Fitting a helical minibinder to tRNA-acetylating toxin 1

How can a small protein cover greasy side chains without stranding the charged groups beside them? This site on tRNA-acetylating toxin 1 from Salmonella typhimurium mixes the two, and stripping water from a charge is costly unless a partner takes its place.

Target sequence: MGRVTAPEPLSAFHQVAEFVSGEAVLDDWLKQKGLKNQALGAARTFVVCKKDTKQVAGFYSLATGSVNHTEATGNLRRNMPDPIPVIILARLAVDLSFHGKGLGADLLHDAVLRCYRVAENIGVRAIMVHALTEEAKNFYIHHGFKSSQTQQRTLFLRLPQ

Starting binder, 63 residues: SALERFLRLLRRLREMRRRGSGNEEEYRRLILELLEIVSEMDEEDFKEAIRRFYEEERRRRRR

The predicted pose of the binder on its target:
Amino acid sequence: MGRVTAPEPLSAFHQVAEFVSGEAVLDDWLKQKGLKNQALGAARTFVVCKKDTKQVAGFYSLATGSVNHTEATGNLRRNMPDPIPVIILARLAVDLSFHGKGLGADLLHDAVLRCYRVAENIGVRAIMVHALTEEAKNFYIHHGFKSSQTQQRTLFLRLPQ
Amino acid sequence: SALERFLRLLRRLREMRRRGSGNEEEYRRLILELLEIVSEMDEEDFKEAIRRFYEEERRRRRR
């Protein structure tokens, strides 16, 4: 990762003021809500920074939740409790200056690997994401997520059990 | 160490499950903490933590 730091938890030392992803709702959340949610334990946000700085170049947030069998795909709900416990990839964004360089995929890979390492021991069955746009939906499908049959932009990636 | 903190969190999760009632909010916060700590271990430390955790389960069941 010659252009960015390794992913790390969001802290007060990270510089977020200049972050611009192209989706204002994600930018505003990082700037206004990220640290508050970190402190409350409502979400865990991980960032990568421009190399040798604390200026955020990209981030994602994880939260926990559950999904009813009526909202799940057939593959996801097979042999699963009702409701199905999931990790929510609540947000993923990359600064415009880093678009087109694969950083979004690297962040997604980090999130997925992080979930894989703990999934067996915490009883969580899938990663769930709500795609903000059709482009985001296609991005997740490309990376192995399966779309919900009942909600247009909800996708799941099954975790090993 | 990260290994020891990770293992401690797994033990706490096990204890909450055994009580059968655990605070749902505490459970969710514990999961998020586990997700944070897991990246502080290399693959060998992670495998060792998992090995220790399941060896403890084996000993409990033999008693």

All structures and binding effects here are computed, and none is measured. Each mutant is made from the running best and compared with it. That role first falls to the starting binder, which the modelling cannot place reliably on the target.

Does combining F6M, Y27F and R28I favour binding or disfavour it?

Prediction: Disfavours it. The binder loses a ring in helix 1, and a hydroxyl and a charge in helix 2. Neither design docks convincingly, so contacts cannot explain the decline.

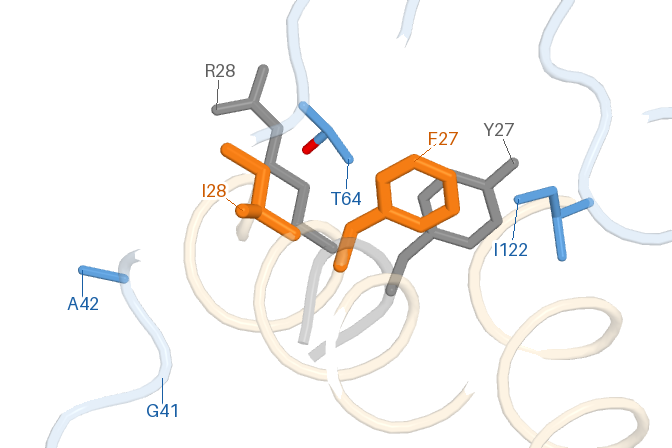
R28I and Y27F, with old side chains gray, new ones orange, and target Gly41, Ala42, Thr64 and Ile122 blue. Dashes in these pictures mark polar contacts in a single prediction; a bond that most other predictions lack is treated as absent in the text.

Is the I31Y, L32Y, I50N mutant likely to gain or lose affinity?

Prediction: Likely to lose affinity. Two aliphatic residues in helix 2 become bulky tyrosines, and one in helix 3 turns polar. The binder's placement remains uncertain, as does the cause.

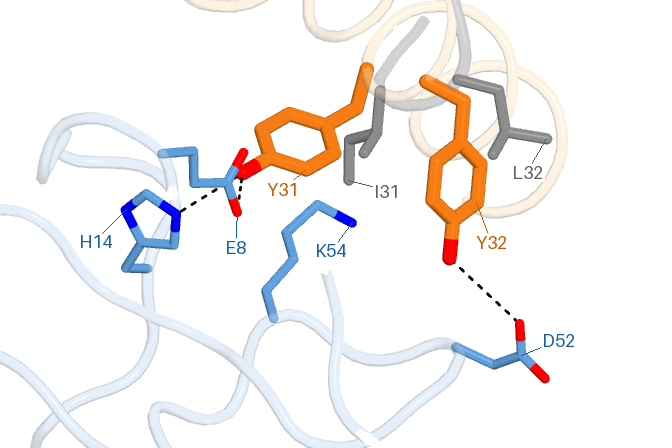
L32Y and I31Y, with the old binder overlaid on the new pose, and target Glu8, His14, Asp52 and Lys54.

Compared with the running best, do L9A, R28S and F46E improve binding?

Prediction: Yes, binding improves, and this becomes the running best. A definite pose emerges, in which binder Ser28 hydrogen-bonds to target Thr64 and binder Glu46 forms a salt bridge with target Arg117. Binder Ala9 makes no lasting contact. Both polar pairings suit the site, but no single mutation can be credited.

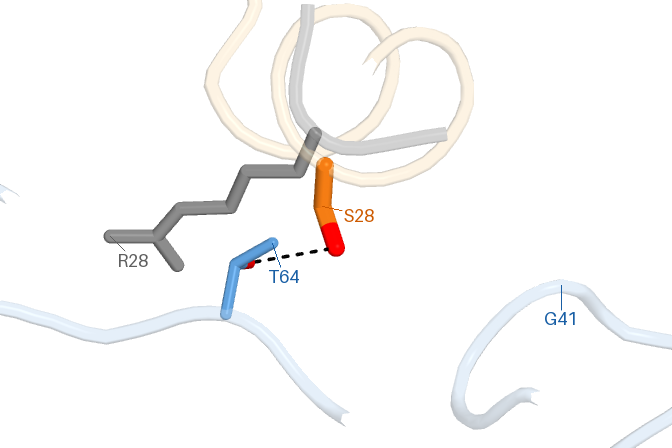
R28S with target Gly41 and Thr64.

Does pairing Y27L with E36F favour binding or disfavour it?

Prediction: Strongly disfavours it. Binder Tyr27 only grazes the target, whereas Glu36 lies against target Pro9 and Phe46 and pairs with Arg44. Phenylalanine cannot replace that salt bridge, which may be why the mutant has no reliable pose.

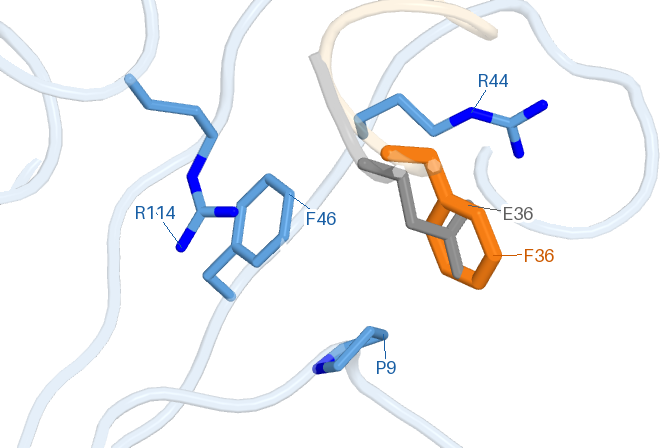
E36F with target Pro9, Arg44, Phe46 and Arg114.

Is affinity likely to rise or fall with L32D and L35Y?

Prediction: Likely to fall sharply. Binder Leu32 nestles among target Ala43, Arg44 and Leu62 to Thr64, while binder Leu35 meets target Ile87, Arg114, Cys115 and Val118. Aspartate probably buries a charge and tyrosine may be too large. The docking becomes uncertain.

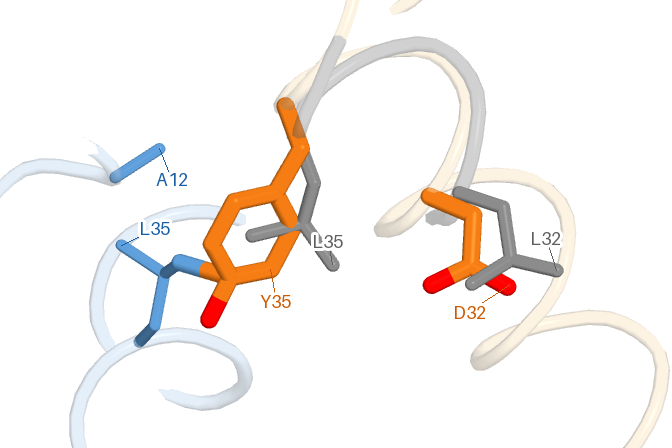
L35Y and L32D, with the old binder overlaid on the new pose, and the target's Ala12 and Leu35.

Against the running best, does the S39G, I50F mutant bind better?

Prediction: Yes, binding improves, and both mutations are carried forward. Binder Phe50 rests on target Asn121, which isoleucine hardly reaches. Binder Gly39 gives up serine's hydrogen bond to target Arg114, but that arginine gains contacts with binder Glu36 and Val38, and binder Leu35 reaches target Leu62. Helix 2 may be settling closer.

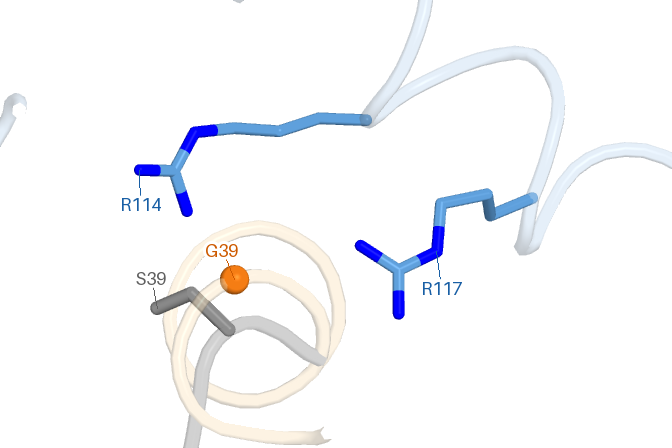
S39G with target Arg114 and Arg117.

Do R19S, Y27L and S28R favour binding or disfavour it?

Prediction: Neither, it seems, so the running best stands. Binder position 19 has no lasting contact either way. Leu27 loses tyrosine's hydrogen bond to the backbone of target Ile122, and binder Arg28 touches target Thr64 without serine's hydrogen bond. Both bonds look dispensable, though a new contact between binder Leu10 and target Asn121 may compensate.

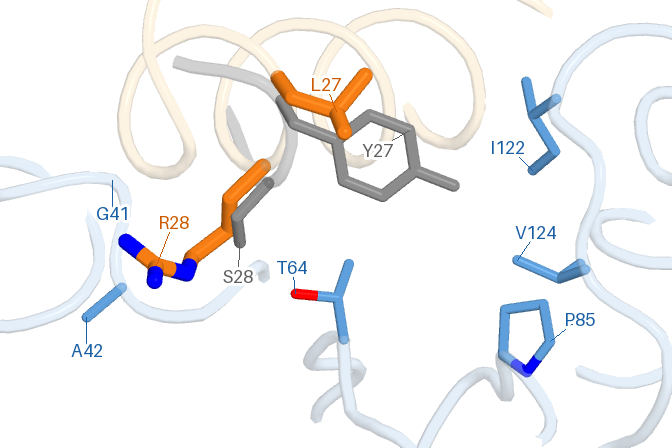
S28R and Y27L with target Thr64, Pro85, Ile122 and Val124.

Is the I31L, E36I mutant likely to gain or lose affinity?

Prediction: Likely to lose a great deal. Binder Leu31 retains contact with target Thr64 and Ile122 and adds Val124. Binder Ile36 still covers target Pro9 and Phe46, but lacks the salt bridge to Arg44 and the backbone hydrogen bond to Arg114. Nonpolar contact seems a poor substitute for glutamate's charge.

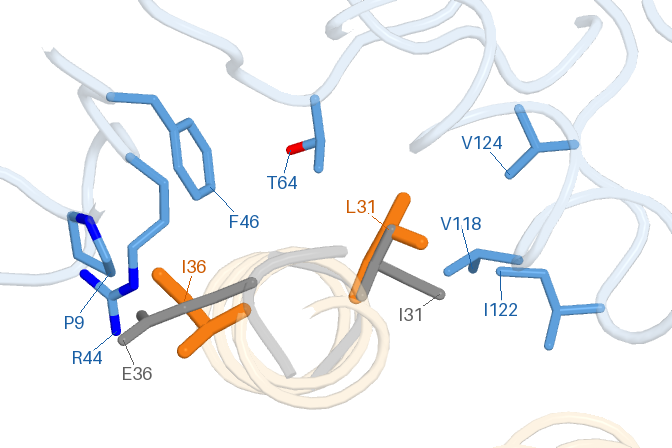
E36I and I31L with target Pro9, Arg44, Phe46, Thr64 and Ile122.

Do F50V and Y54F improve on the running best?

Prediction: No, binding declines. Both helix 3 positions engage target Asn121, Phe50 with its ring and Tyr54 through a hydrogen bond. Valine is shorter and phenylalanine lacks the hydroxyl, so both merely brush the asparagine, plausibly loosening this helix's hold.

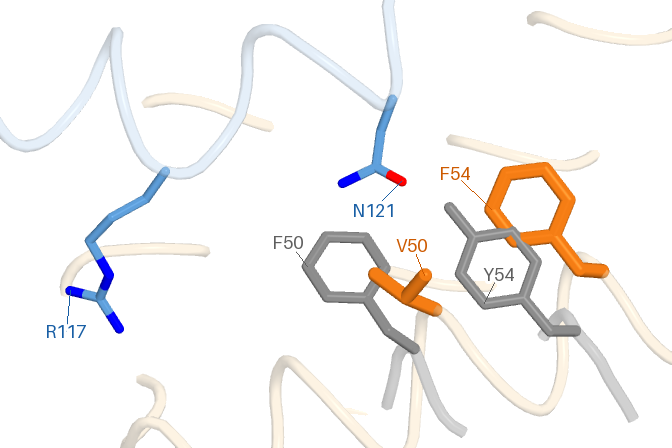
F50V and Y54F with target Arg117 and Asn121.

Does V38A with E46F favour binding or disfavour it?

Prediction: Neither, it seems, and the pair is not kept. Binder Val38 contacts target Arg114, Arg117 and Val118, whereas alanine just skims Val118. Binder Phe46 leans on target Arg117 without glutamate's salt bridge. A new hydrogen bond from binder Tyr54 to target Glu120 may offset these losses.

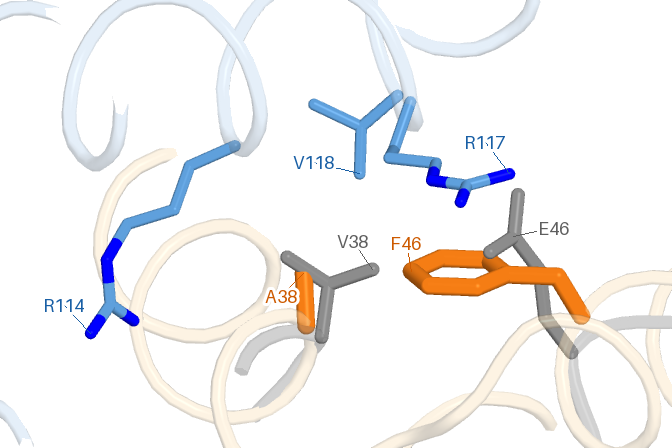
V38A and E46F with target Arg114, Arg117 and Val118.

Are F6V and V38Y likely to raise or lower affinity?

Prediction: Likely to lower it greatly. Binder Phe6 and Val38 both sit against target Val118, and shrinking one while enlarging the other leaves no trustworthy pose. Since alanine appears tolerable at position 38, crowding by tyrosine is plausible, though the missing Phe6 ring could also matter.

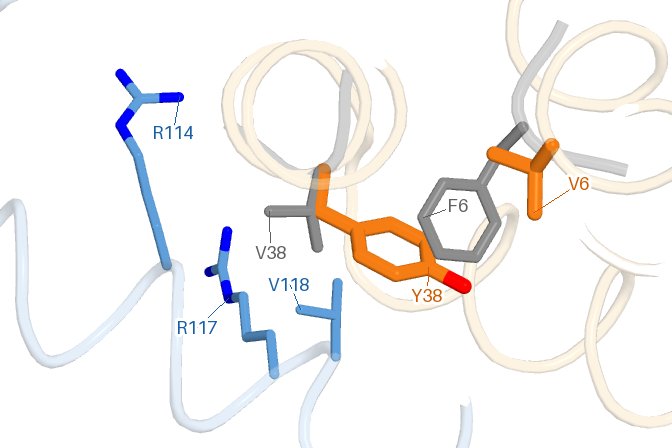
V38Y and F6V with target Arg114, Arg117 and Val118.

Compared with the running best, does the L35F, E36Q, V38Y mutant bind better?

Prediction: No, binding declines steeply. The binder no longer docks convincingly. Rings at positions 35 and 38 may overfill the space around target Arg114 and Val118, while neutral glutamine cannot keep the salt bridge with target Arg44.

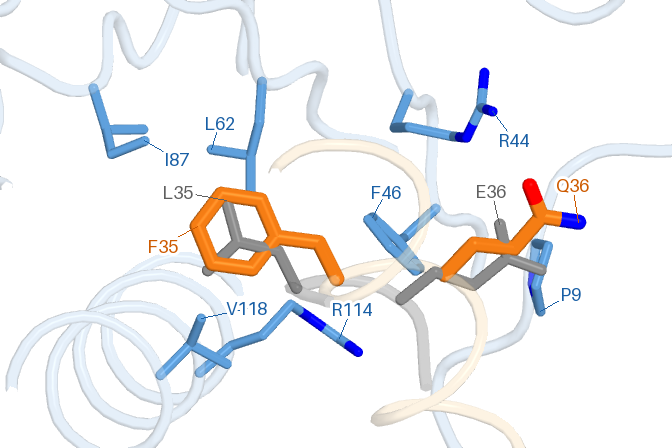
L35F and E36Q with target Arg44, Leu62, Ile87, Arg114 and Val118.

Do E36V, M41E and F50Q favour binding or disfavour it?

Prediction: They strongly disfavour it. The mutations remove the acid paired with target Arg44 and the ring on target Asn121. They also put a charge in place of the binder's loop residue Met41, which has a backbone hydrogen bond with target Arg117. Any of these could explain why the pose becomes unreliable.

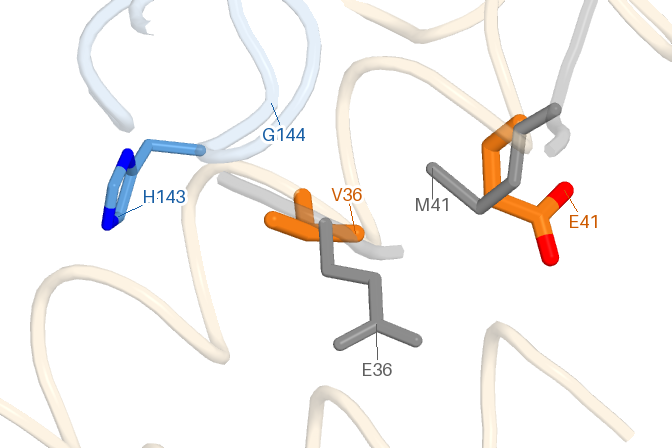
E36V and M41E, with the old binder overlaid on the new pose, and target His143 and Gly144.

Is the I31V, F50I mutant likely to gain or lose affinity?

Prediction: Likely neither; affinity probably holds, and the running best is unchanged. Binder Val31 still reaches target Thr64 and Ile122, and binder Ile50 still meets target Asn121. These smaller side chains seem sufficient here.

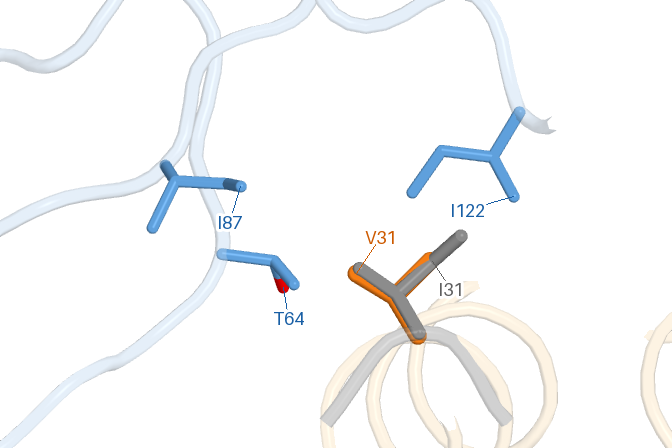
I31V with target Thr64, Ile87 and Ile122.

Against the running best, do F50I and Y54R improve binding?

Prediction: Yes, binding improves, making this the running best. Binder Ile50 stays on target Asn121. Binder Arg54 hydrogen-bonds to that asparagine, as tyrosine does, and adds a salt bridge with target Glu120. Because F50I appears neutral alongside I31V, the new charge pair is the likelier cause, although Y54R is not tested alone.

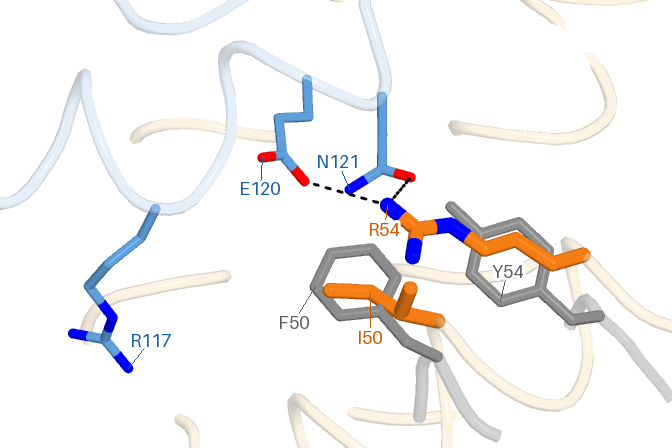
Y54R and F50I with target Arg117, Glu120 and Asn121.

Does I50F with F53H favour binding or disfavour it?

Prediction: Disfavours it. Binder Phe50 lies on target Glu120 instead of Asn121, and binder Arg54 loses its salt bridge, perhaps because the ring intrudes. Binder position 53 only grazes target Asn121 with either side chain.

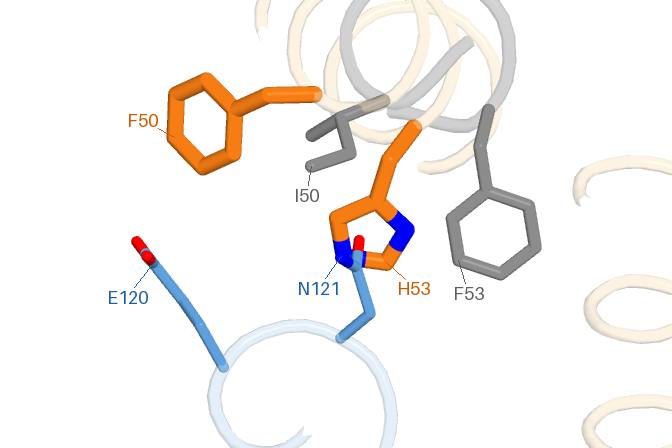
I50F and F53H with target Glu120 and Asn121.

Is affinity likely to rise or fall with R17E and R52E?

Prediction: Likely to fall. Binder Arg17 reaches from helix 1 to lie on target Ile122 and hydrogen-bond to its backbone, and the shorter glutamate does neither. Binder position 52 has no lasting contact before or after, so R17E is the stronger suspect, though overall charge may also matter.

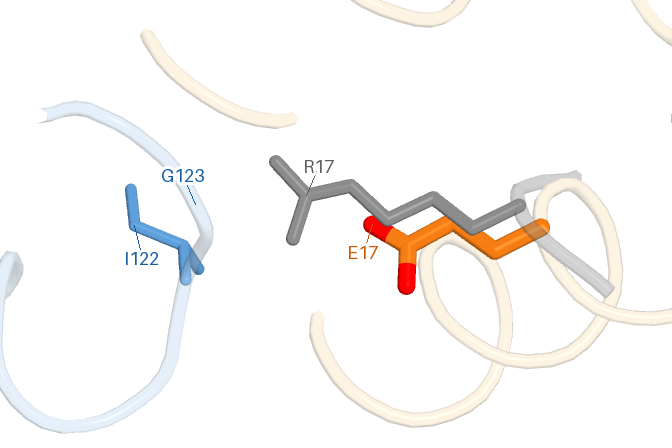
R17E with target Ile122 and Gly123.

Compared with the running best, does the R29L, I50H mutant bind better?

Prediction: No, binding is on a par, and neither mutation is kept. Binder Leu29 settles on target Gly41, which arginine scarcely touches, while binder His50 trades isoleucine's packing on target Asn121 for a hydrogen bond. That bond may only repay the cost of displacing water.

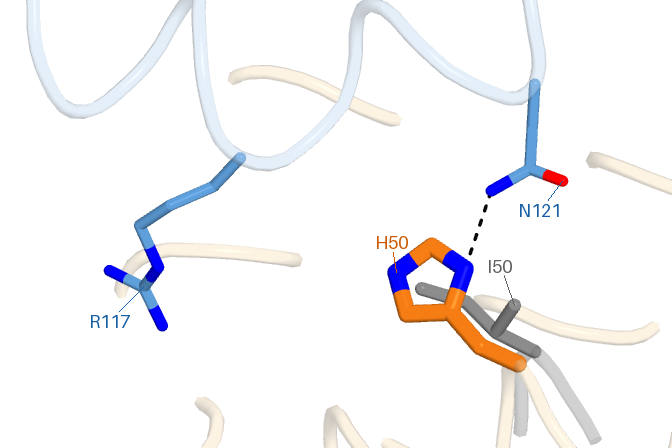
I50H with target Arg117 and Asn121.

The best design overall carries L9A, R28S, S39G, F46E and Y54R, with position 50 back at isoleucine. It is predicted to bind far better than the start, and its interface is modelled with moderate confidence.

Final sequence: SALERFLRALRRLREMRRRGSGNEEEYSRLILELLEIVGEMDEEDEKEAIRRFREEERRRRRR

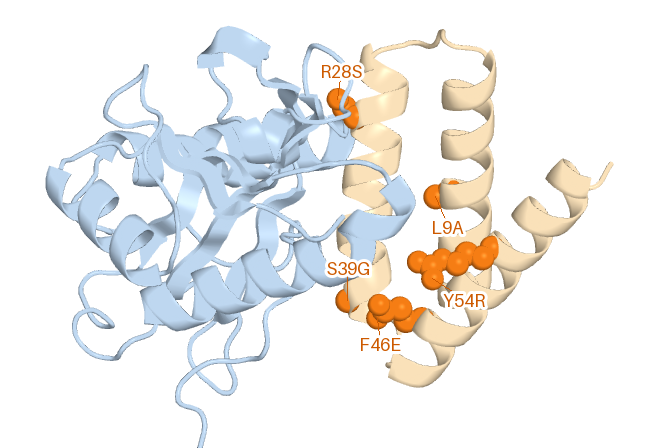
The final complex, with the target pale blue, the binder pale orange, and side chains that differ from the start as orange spheres.

What does this target want? The predictions favour an interface centred on binder helix 2. Leu32 and Leu35 cover the patch around target Leu62, Ile87 and Val118, with isoleucine or valine at binder position 31 and compact residues at 38 and 39. Binder Glu36 supplies the acid for target Arg44, and every mutant replacing it fares far worse, though each carries other mutations too.

On the flanks, the predictions favour binder Phe6 against target Val118, binder Arg17 at the backbone of target Ile122, and binder Arg54 opposite target Glu120. Binder positions 28, 46 and 50 seem more forgiving. The changes to avoid, all inferred from combined mutations, are an acid at 17 or 32, aromatic bulk at 35 or 38, a neutral residue at 36, and phenylalanine at 50 when Arg54 is present.